# Side-chain substitutions in a minibinder for the S23 ribosomal protein

The target was the bacterial S23 ribosomal protein.

Target sequence: MNYFKELKVWQKAIDLVTDTYLKSMTFPKEEIYGLTSQIRRSAVSVPSNIAEGCGRKSNKDFSNFLGIALGSAFEFETQLIICKNIDYINAIDFQKLEEEVHYIQNMIIKLQSTL

Starting minibinder: NELEEEIEFIRALLKFKEKALRFFRENGSKFSERSVKGAERLIKVIKEELKEFEEELREEEAAQ

The predicted pose of the binder on its target:
Amino acid sequence: MNYFKELKVWQKAIDLVTDTYLKSMTFPKEEIYGLTSQIRRSAVSVPSNIAEGCGRKSNKDFSNFLGIALGSAFEFETQLIICKNIDYINAIDFQKLEEEVHYIQNMIIKLQSTL
Amino acid sequence: NELEEEIEFIRALLKFKEKALRFFRENGSKFSERSVKGAERLIKVIKEELKEFEEELREEEAAQ
């Protein structure tokens, strides 16, 4: 059952993964197993945990996985800020990705409040 | 090792994105053209990166 694919927050998180992967291709090669790998994994964790929560039978379990997804979105934002501070990402790209992840964080929080 | 872990991650991501893209195409009116084209571009990039990492792994194994 592909119910979770209909959720707007999941769709936005999928777009974040795409944008993050493509932007991080410009990072220095030295980071391939460092910041590049870390920020890509944090981005992927967001929609993965939303989807996992949708497969659970109880609202408590769903809320727990949304909490994990939210934690991953905060981790992603922390890594994004680090990348900005060391000039791996310019101000325009940083603002775009930060707006994307803030939107996702807010949607997760709002969804959690309904459970 | 790090290279093997990265290959496993990329393979899983590729499978995930290919399934997502198939779903998007079959349900196209529900998803933006940007999301579909983004997924198509990412899959192409990932396949190229995976090929490079797999070759690097074979070279490391041969050197051991």

Every structure and every verdict on binding here was computed rather than measured.

Design 1. Leu42Ile, in the binder's second helix, ranked worse than the starting design. Leu42 had rested against the target's Thr18 and Tyr21, and with isoleucine the binder could not be placed reliably. The two side chains are equal in size, but isoleucine branches closer to the backbone, so this spot may depend on shape as well as hydrophobicity. The starting design remained the running best.

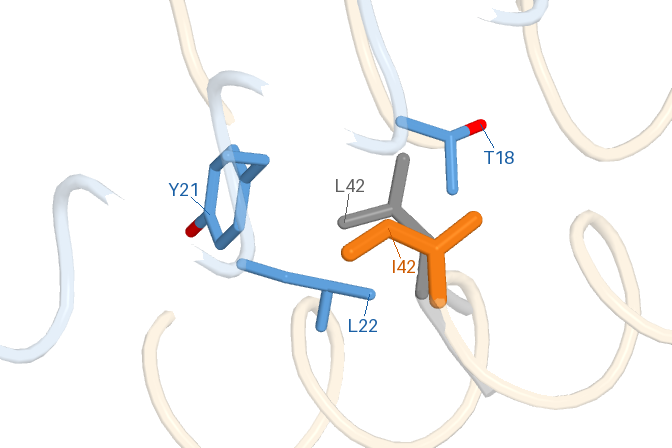
Leu42Ile beside target Thr18, Tyr21 and Leu22, with the old side chain in gray, the new one in orange and the target's residues in blue. Throughout, dashed lines are the polar contacts of just the one model drawn; the description keeps to bonds found in a majority of the models.

Design 2. One turn along the same helix, Ile46Phe ranked far worse. The isoleucine had lain against the ring of target Tyr21. Two aromatic rings can pair well, but this variant gave no trustworthy model of the complex, perhaps because the larger, rigid phenylalanine did not fit the available space.

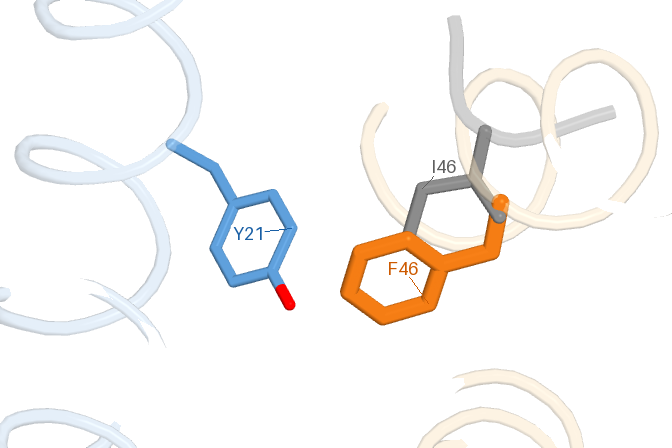
Ile46Phe next to target Tyr21.

Design 3. Glu6Asp, in the first helix, ranked far worse than the running best. The binder's Glu6 had touched target Tyr33, hydrogen-bonded to Ser37 and formed a salt bridge with Arg41. Aspartate keeps the charge but is one carbon shorter, so it may have been unable to reach those partners. The variant's placement was too uncertain to confirm this.

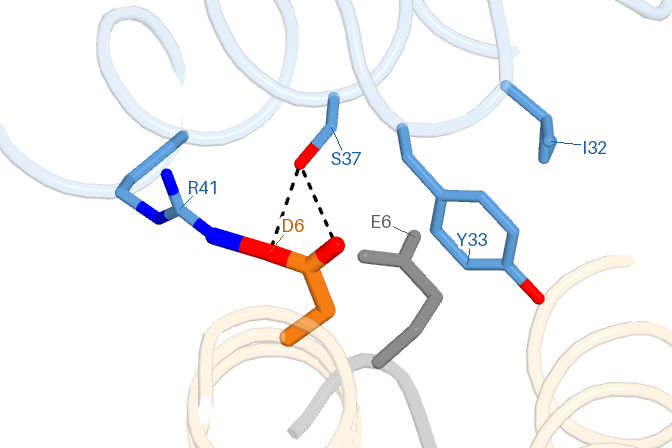
Glu6Asp with target Ile32, Tyr33, Ser37 and Arg41.

Design 4. Two substitutions in the first helix, Glu5Pro and Lys19Arg, together ranked far worse. The backbone of Glu5 had made a hydrogen bond to target Arg41, while Lys19 had only grazed target Lys5. No dependable arrangement emerged for the variant. Proline lacks a backbone amide hydrogen and can distort a helix, which makes it a natural suspect, but neither substitution was tested alone.

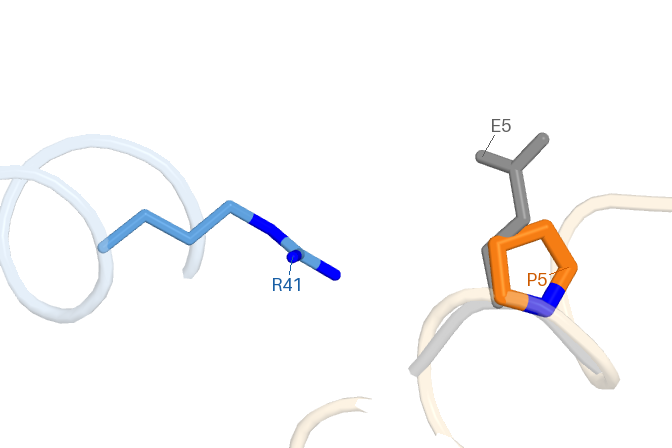
Glu5Pro near target Arg41.

Design 5. With Glu5Trp alone, the design ranked far worse, and its position on the target was unresolved. The old hydrogen bond to target Arg41 had come from the backbone, which tryptophan also provides, so that contact does not explain the result. A bulky ring may have crowded the site, or the negative charge may have been useful near the arginine.

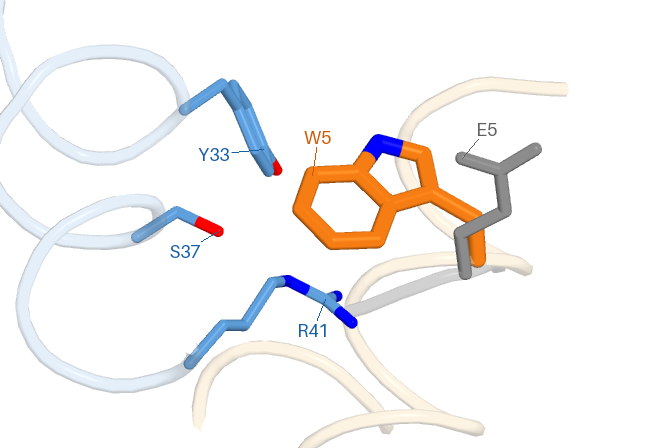
Glu5Trp laid onto the earlier design's pose, with target Tyr33, Ser37 and Arg41.

Design 6. Glu6Gly ranked far worse. Glycine removed the entire side chain that had met target Tyr33, Ser37 and Arg41, and no convincing complex was predicted. As with aspartate, a lack of reach is a plausible cause, and glycine's flexibility may also have loosened the first helix.

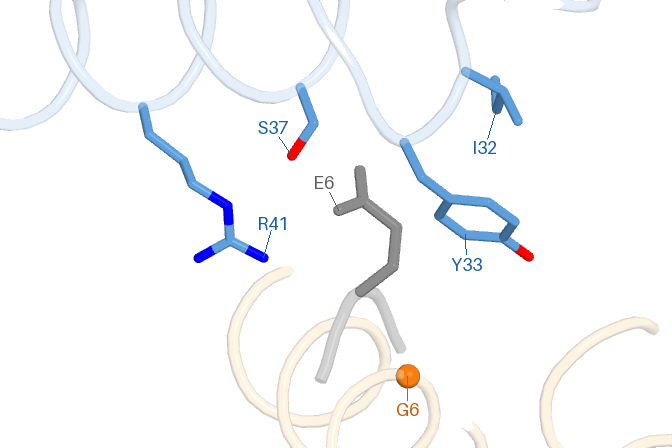
Glu6Gly overlaid on the earlier design's pose, with target Ile32, Tyr33, Ser37 and Arg41.

Design 7. The first-helix substitution Phe9Met ranked far worse. Phe9 had sat against target Arg40, Arg41 and Val44, whereas the methionine variant could not be positioned with any certainty. Arginine has a hydrocarbon stem and a flat charged tip, both of which can lie against an aromatic ring. A thin, flexible methionine probably covered that surface less well.

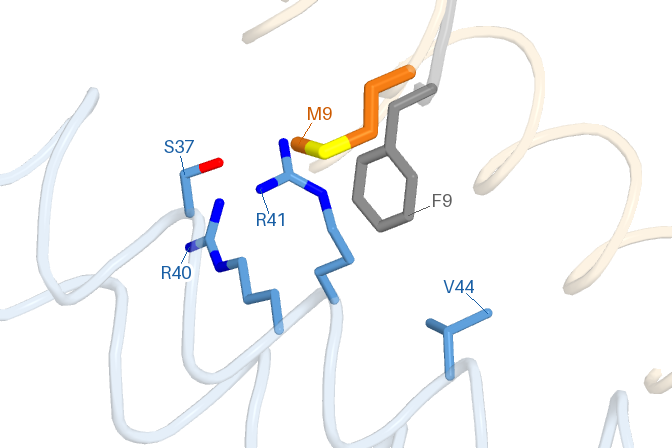
Phe9Met among target Ser37, Arg40, Arg41 and Val44.

Design 8. Glu6Tyr ranked better than the starting design. Like glutamate, tyrosine touched target Tyr33, but it also lay against Ile32 and Ser37 and made a hydrogen bond to Arg40. The hydrogen bond to Ser37 and the salt bridge with Arg41 disappeared, as did the backbone bond from binder Glu5 to Arg41. Covering this partly hydrophobic patch apparently mattered more than keeping the charge pair. Tyr6 was carried forward in the new running best.

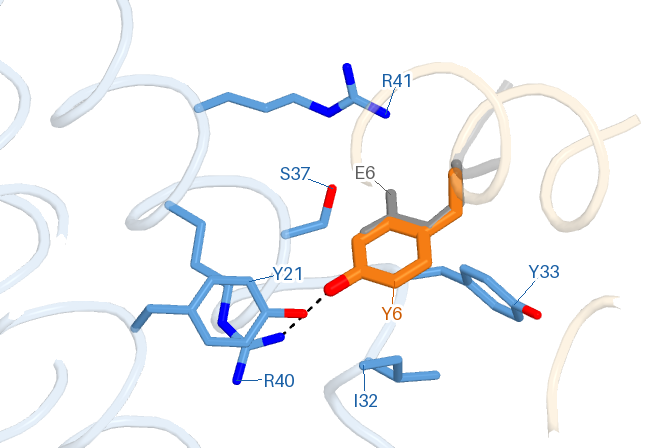
Glu6Tyr with target Tyr21, Ile32, Tyr33, Ser37, Arg40 and Arg41.

Design 9. Tyr6Leu, combined with Phe31Asp in the loop between the binder's helices, ranked about the same as the running best. Leucine still touched target Ile32 and Tyr33 but gave up Ser37 and Arg40. Phe31 had leaned on target Gln11, while aspartate found no lasting partner. Elsewhere, binder Phe24 picked up Gln11, binder Lys30 lost its salt bridge with the target's Glu6, and binder Val45 lost contact with target Tyr21 and Leu22. The result fits the idea that position 6 mainly needs hydrophobic reach, although the two substitutions could have offset each other. Neither was kept.

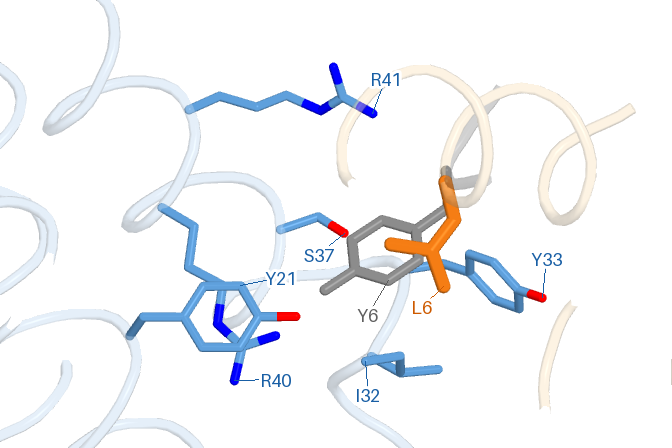
Tyr6Leu with target Tyr21, Ile32, Tyr33, Ser37, Arg40 and Arg41.

Design 10. Ile46His ranked far worse. It replaced the aliphatic side chain next to target Tyr21 with a polar ring, and the binder's placement became unreliable. Burying polar atoms can be costly, but nonpolar phenylalanine had also fared badly here, so a mismatch in shape is the simpler explanation for both.

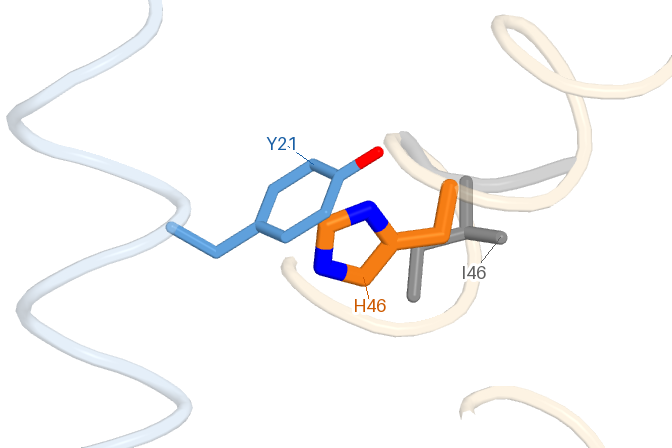
Ile46His laid onto the earlier design's pose, beside target Tyr21.

Design 11. Ala20Ser, in the first helix, left the ranking essentially unchanged. Alanine had made no consistent contact with the target, and serine only brushed its Trp10 and Ile14, while binder Val45 lost touch with target Leu22. The added hydroxyl gained no hydrogen bond across the interface and seemed to offer little to this largely nonpolar surface. Alanine stayed.

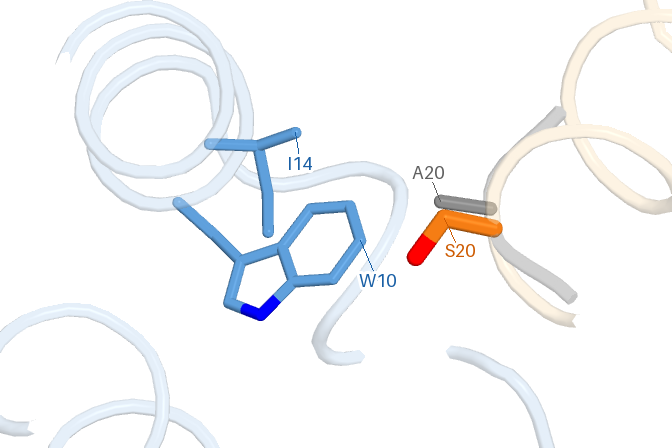
Ala20Ser near target Trp10 and Ile14.

Design 12. The pair Ser35Thr and Glu49Asp, both in the second helix, ranked better. Each new residue preserved its predecessor's hydrogen bond, Thr35 to target Asp15 and Asp49 to target Tyr21, so these contacts do not account for the gain. Threonine's extra methyl group may have improved the fit, or the shorter aspartate may have held its bond with less freedom to move. Neither can be credited alone, and both passed into the running best alongside Tyr6.

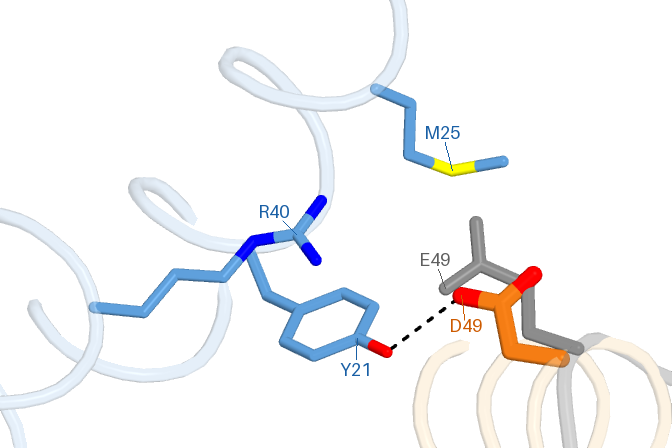
Glu49Asp with target Tyr21, Met25 and Arg40.

Design 13. Near the start of the first helix, Leu3Val ranked worse and was dropped. Both leucine and valine made contact with target Tyr33, so no lost partner explains the decline. Valine is smaller and less inclined to form a helix, and either property could have contributed.

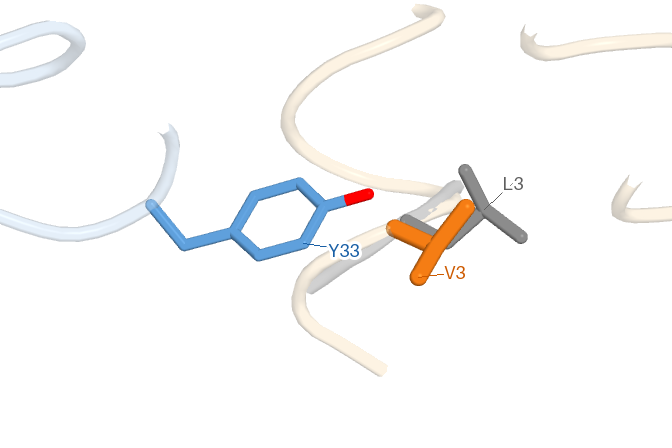
Leu3Val beside target Tyr33.

Design 14. Glu56Ile, toward the end of the second helix, ranked about level with the running best and was not retained. Glutamate had made only glancing contact with target Tyr33, and isoleucine had no persistent contact at all. Extra hydrophobic surface presumably does little when it has nothing to rest on.

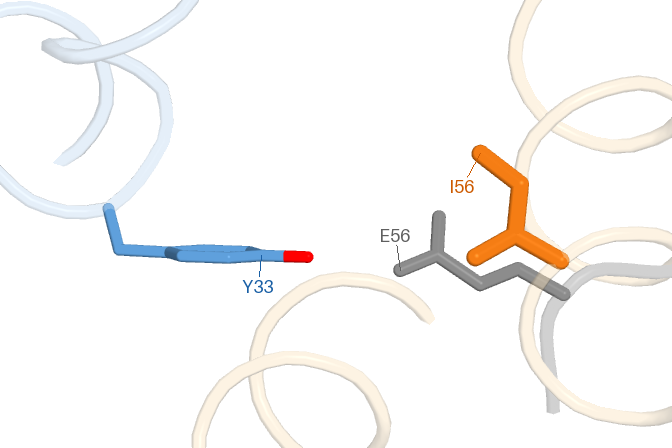
Glu56Ile with target Tyr33.

Design 15. The design carrying Ile46Trp ranked far worse. The largest side chain now stood where isoleucine had met target Tyr21, and the prediction settled on no credible binding arrangement. Together with phenylalanine and histidine, this suggested a site that suits a compact, branched side chain and has little room for a ring.

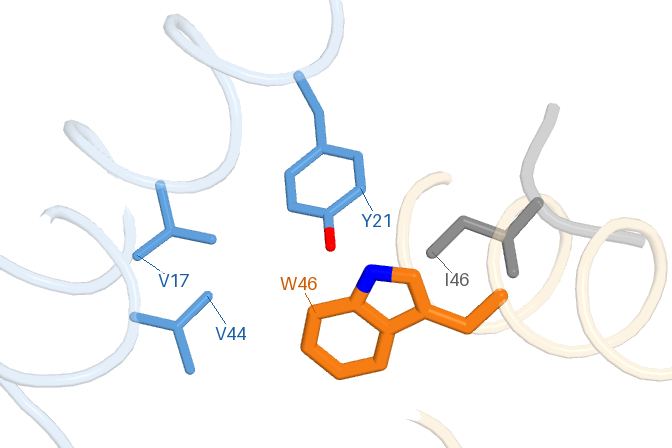
Ile46Trp with target Val17, Tyr21 and Val44.

Design 16. Phe24Val and Ile46Trp together ranked far worse than the running best. Phe24, in the first helix, had covered target Trp10 and Ile14, and Ile46 had touched Tyr21. The new complex was too uncertain for its contacts to be read. Because Ile46Trp had caused a large drop by itself, this design said little about valine at position 24.

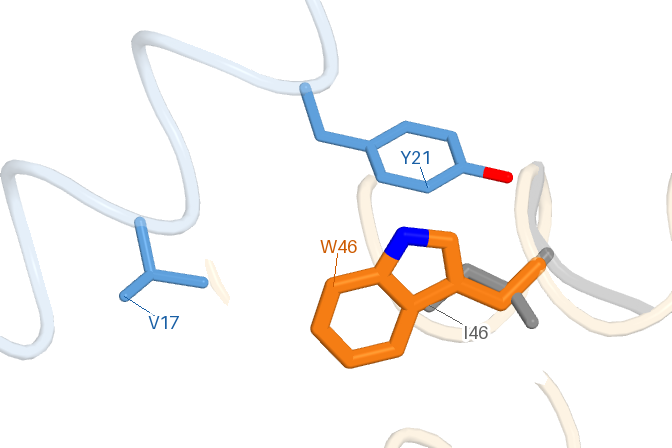
Ile46Trp overlaid on the earlier design's pose, with target Val17 and Tyr21.

Design 17. Glu4Lys, a charge reversal early in the first helix, ranked about the same. Neither side chain engaged the target in a sustained way, which probably explains why so large a chemical change had so little effect. The running best kept Glu4.

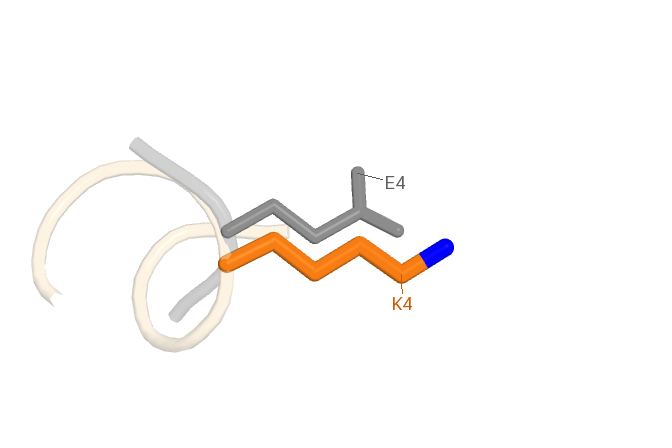
Glu4Lys, with no target residue close enough to be drawn.

Design 18. Lys17Met, midway along the first helix, ranked far better and became the running best. Lysine had touched target Val17 and hydrogen-bonded to Thr18 and the backbone of Ile14. Methionine only skimmed those residues, so its own contacts hardly explain the gain. Its neighbours changed partners, however. Binder Phe16 left target Trp10 and gained Pro47 and Ser48, while binder Ala20 came to rest on Trp10. Binder Phe23 lost contact with target Lys5, and binder Arg34 lost a salt bridge with target Glu100. One reading is that removing a charge from a largely hydrophobic stretch avoided the cost of stripping water from it and let the helix settle more favorably.

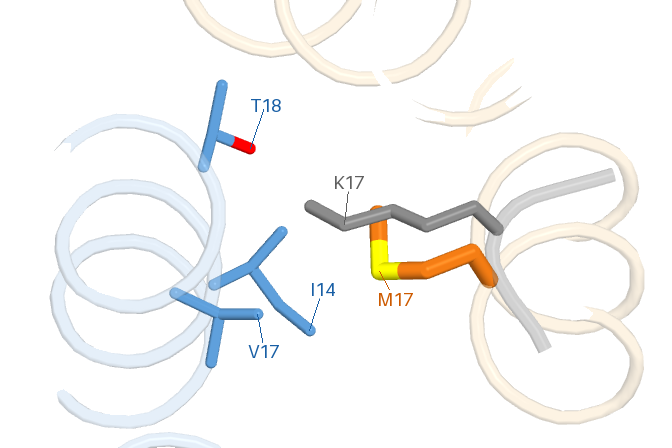
Lys17Met with target Ile14, Val17 and Thr18.

Design 18 was the best overall. It carried Glu6Tyr, Lys17Met, Ser35Thr and Glu49Asp, ranked far better than the starting design and had a confidently predicted interface.

Final minibinder: NELEEYIEFIRALLKFMEKALRFFRENGSKFSERTVKGAERLIKVIKEDLKEFEEELREEEAAQ

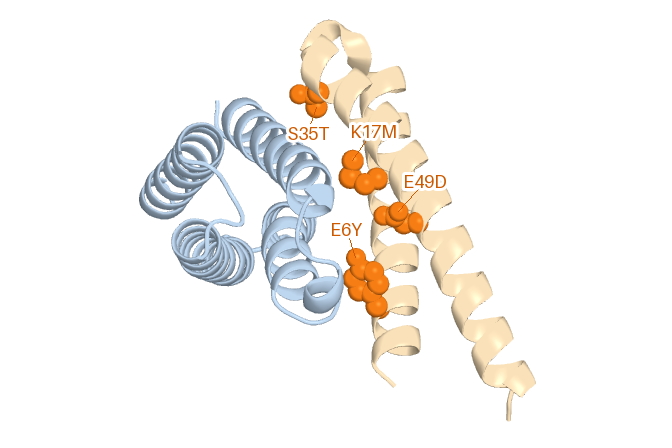
The whole final complex, with the target in pale blue, the binder in pale orange and the side chains that differ from the start as orange spheres.

For this target, the predictions favor a first helix with a broad hydrophobic face. Binder position 6 did best with a side chain large enough to reach target Ile32 and Tyr33, with tyrosine also bonding to Arg40. Position 9 favored phenylalanine over methionine against target Arg40, Arg41 and Val44, and position 17 favored uncharged methionine over lysine. In the final model, binder Phe16, Ala20, Phe23, Phe24 and the loop's Phe31 covered the region around target Trp10 and Ile14, although their individual importance was not established.

Along the second helix, the predictions favor Leu42 and Ile46 against target Tyr21, flanked by polar contacts. Binder Asp49 hydrogen-bonded to that tyrosine and Thr35 to target Asp15, a combination tested only as a pair, while binder Arg34 formed salt bridges with target Asp15 and Asp19.

The predictions argue against rings at binder position 46, short side chains at 6, tryptophan and possibly proline at 5, and branching close to the backbone in place of leucine at 3 or 42. Substitutions at the peripheral positions 4 and 56 made little difference. Overall, predicted binding seemed to depend more on side chains that fit the target's hydrophobic patches than on preserving every hydrogen bond and salt bridge.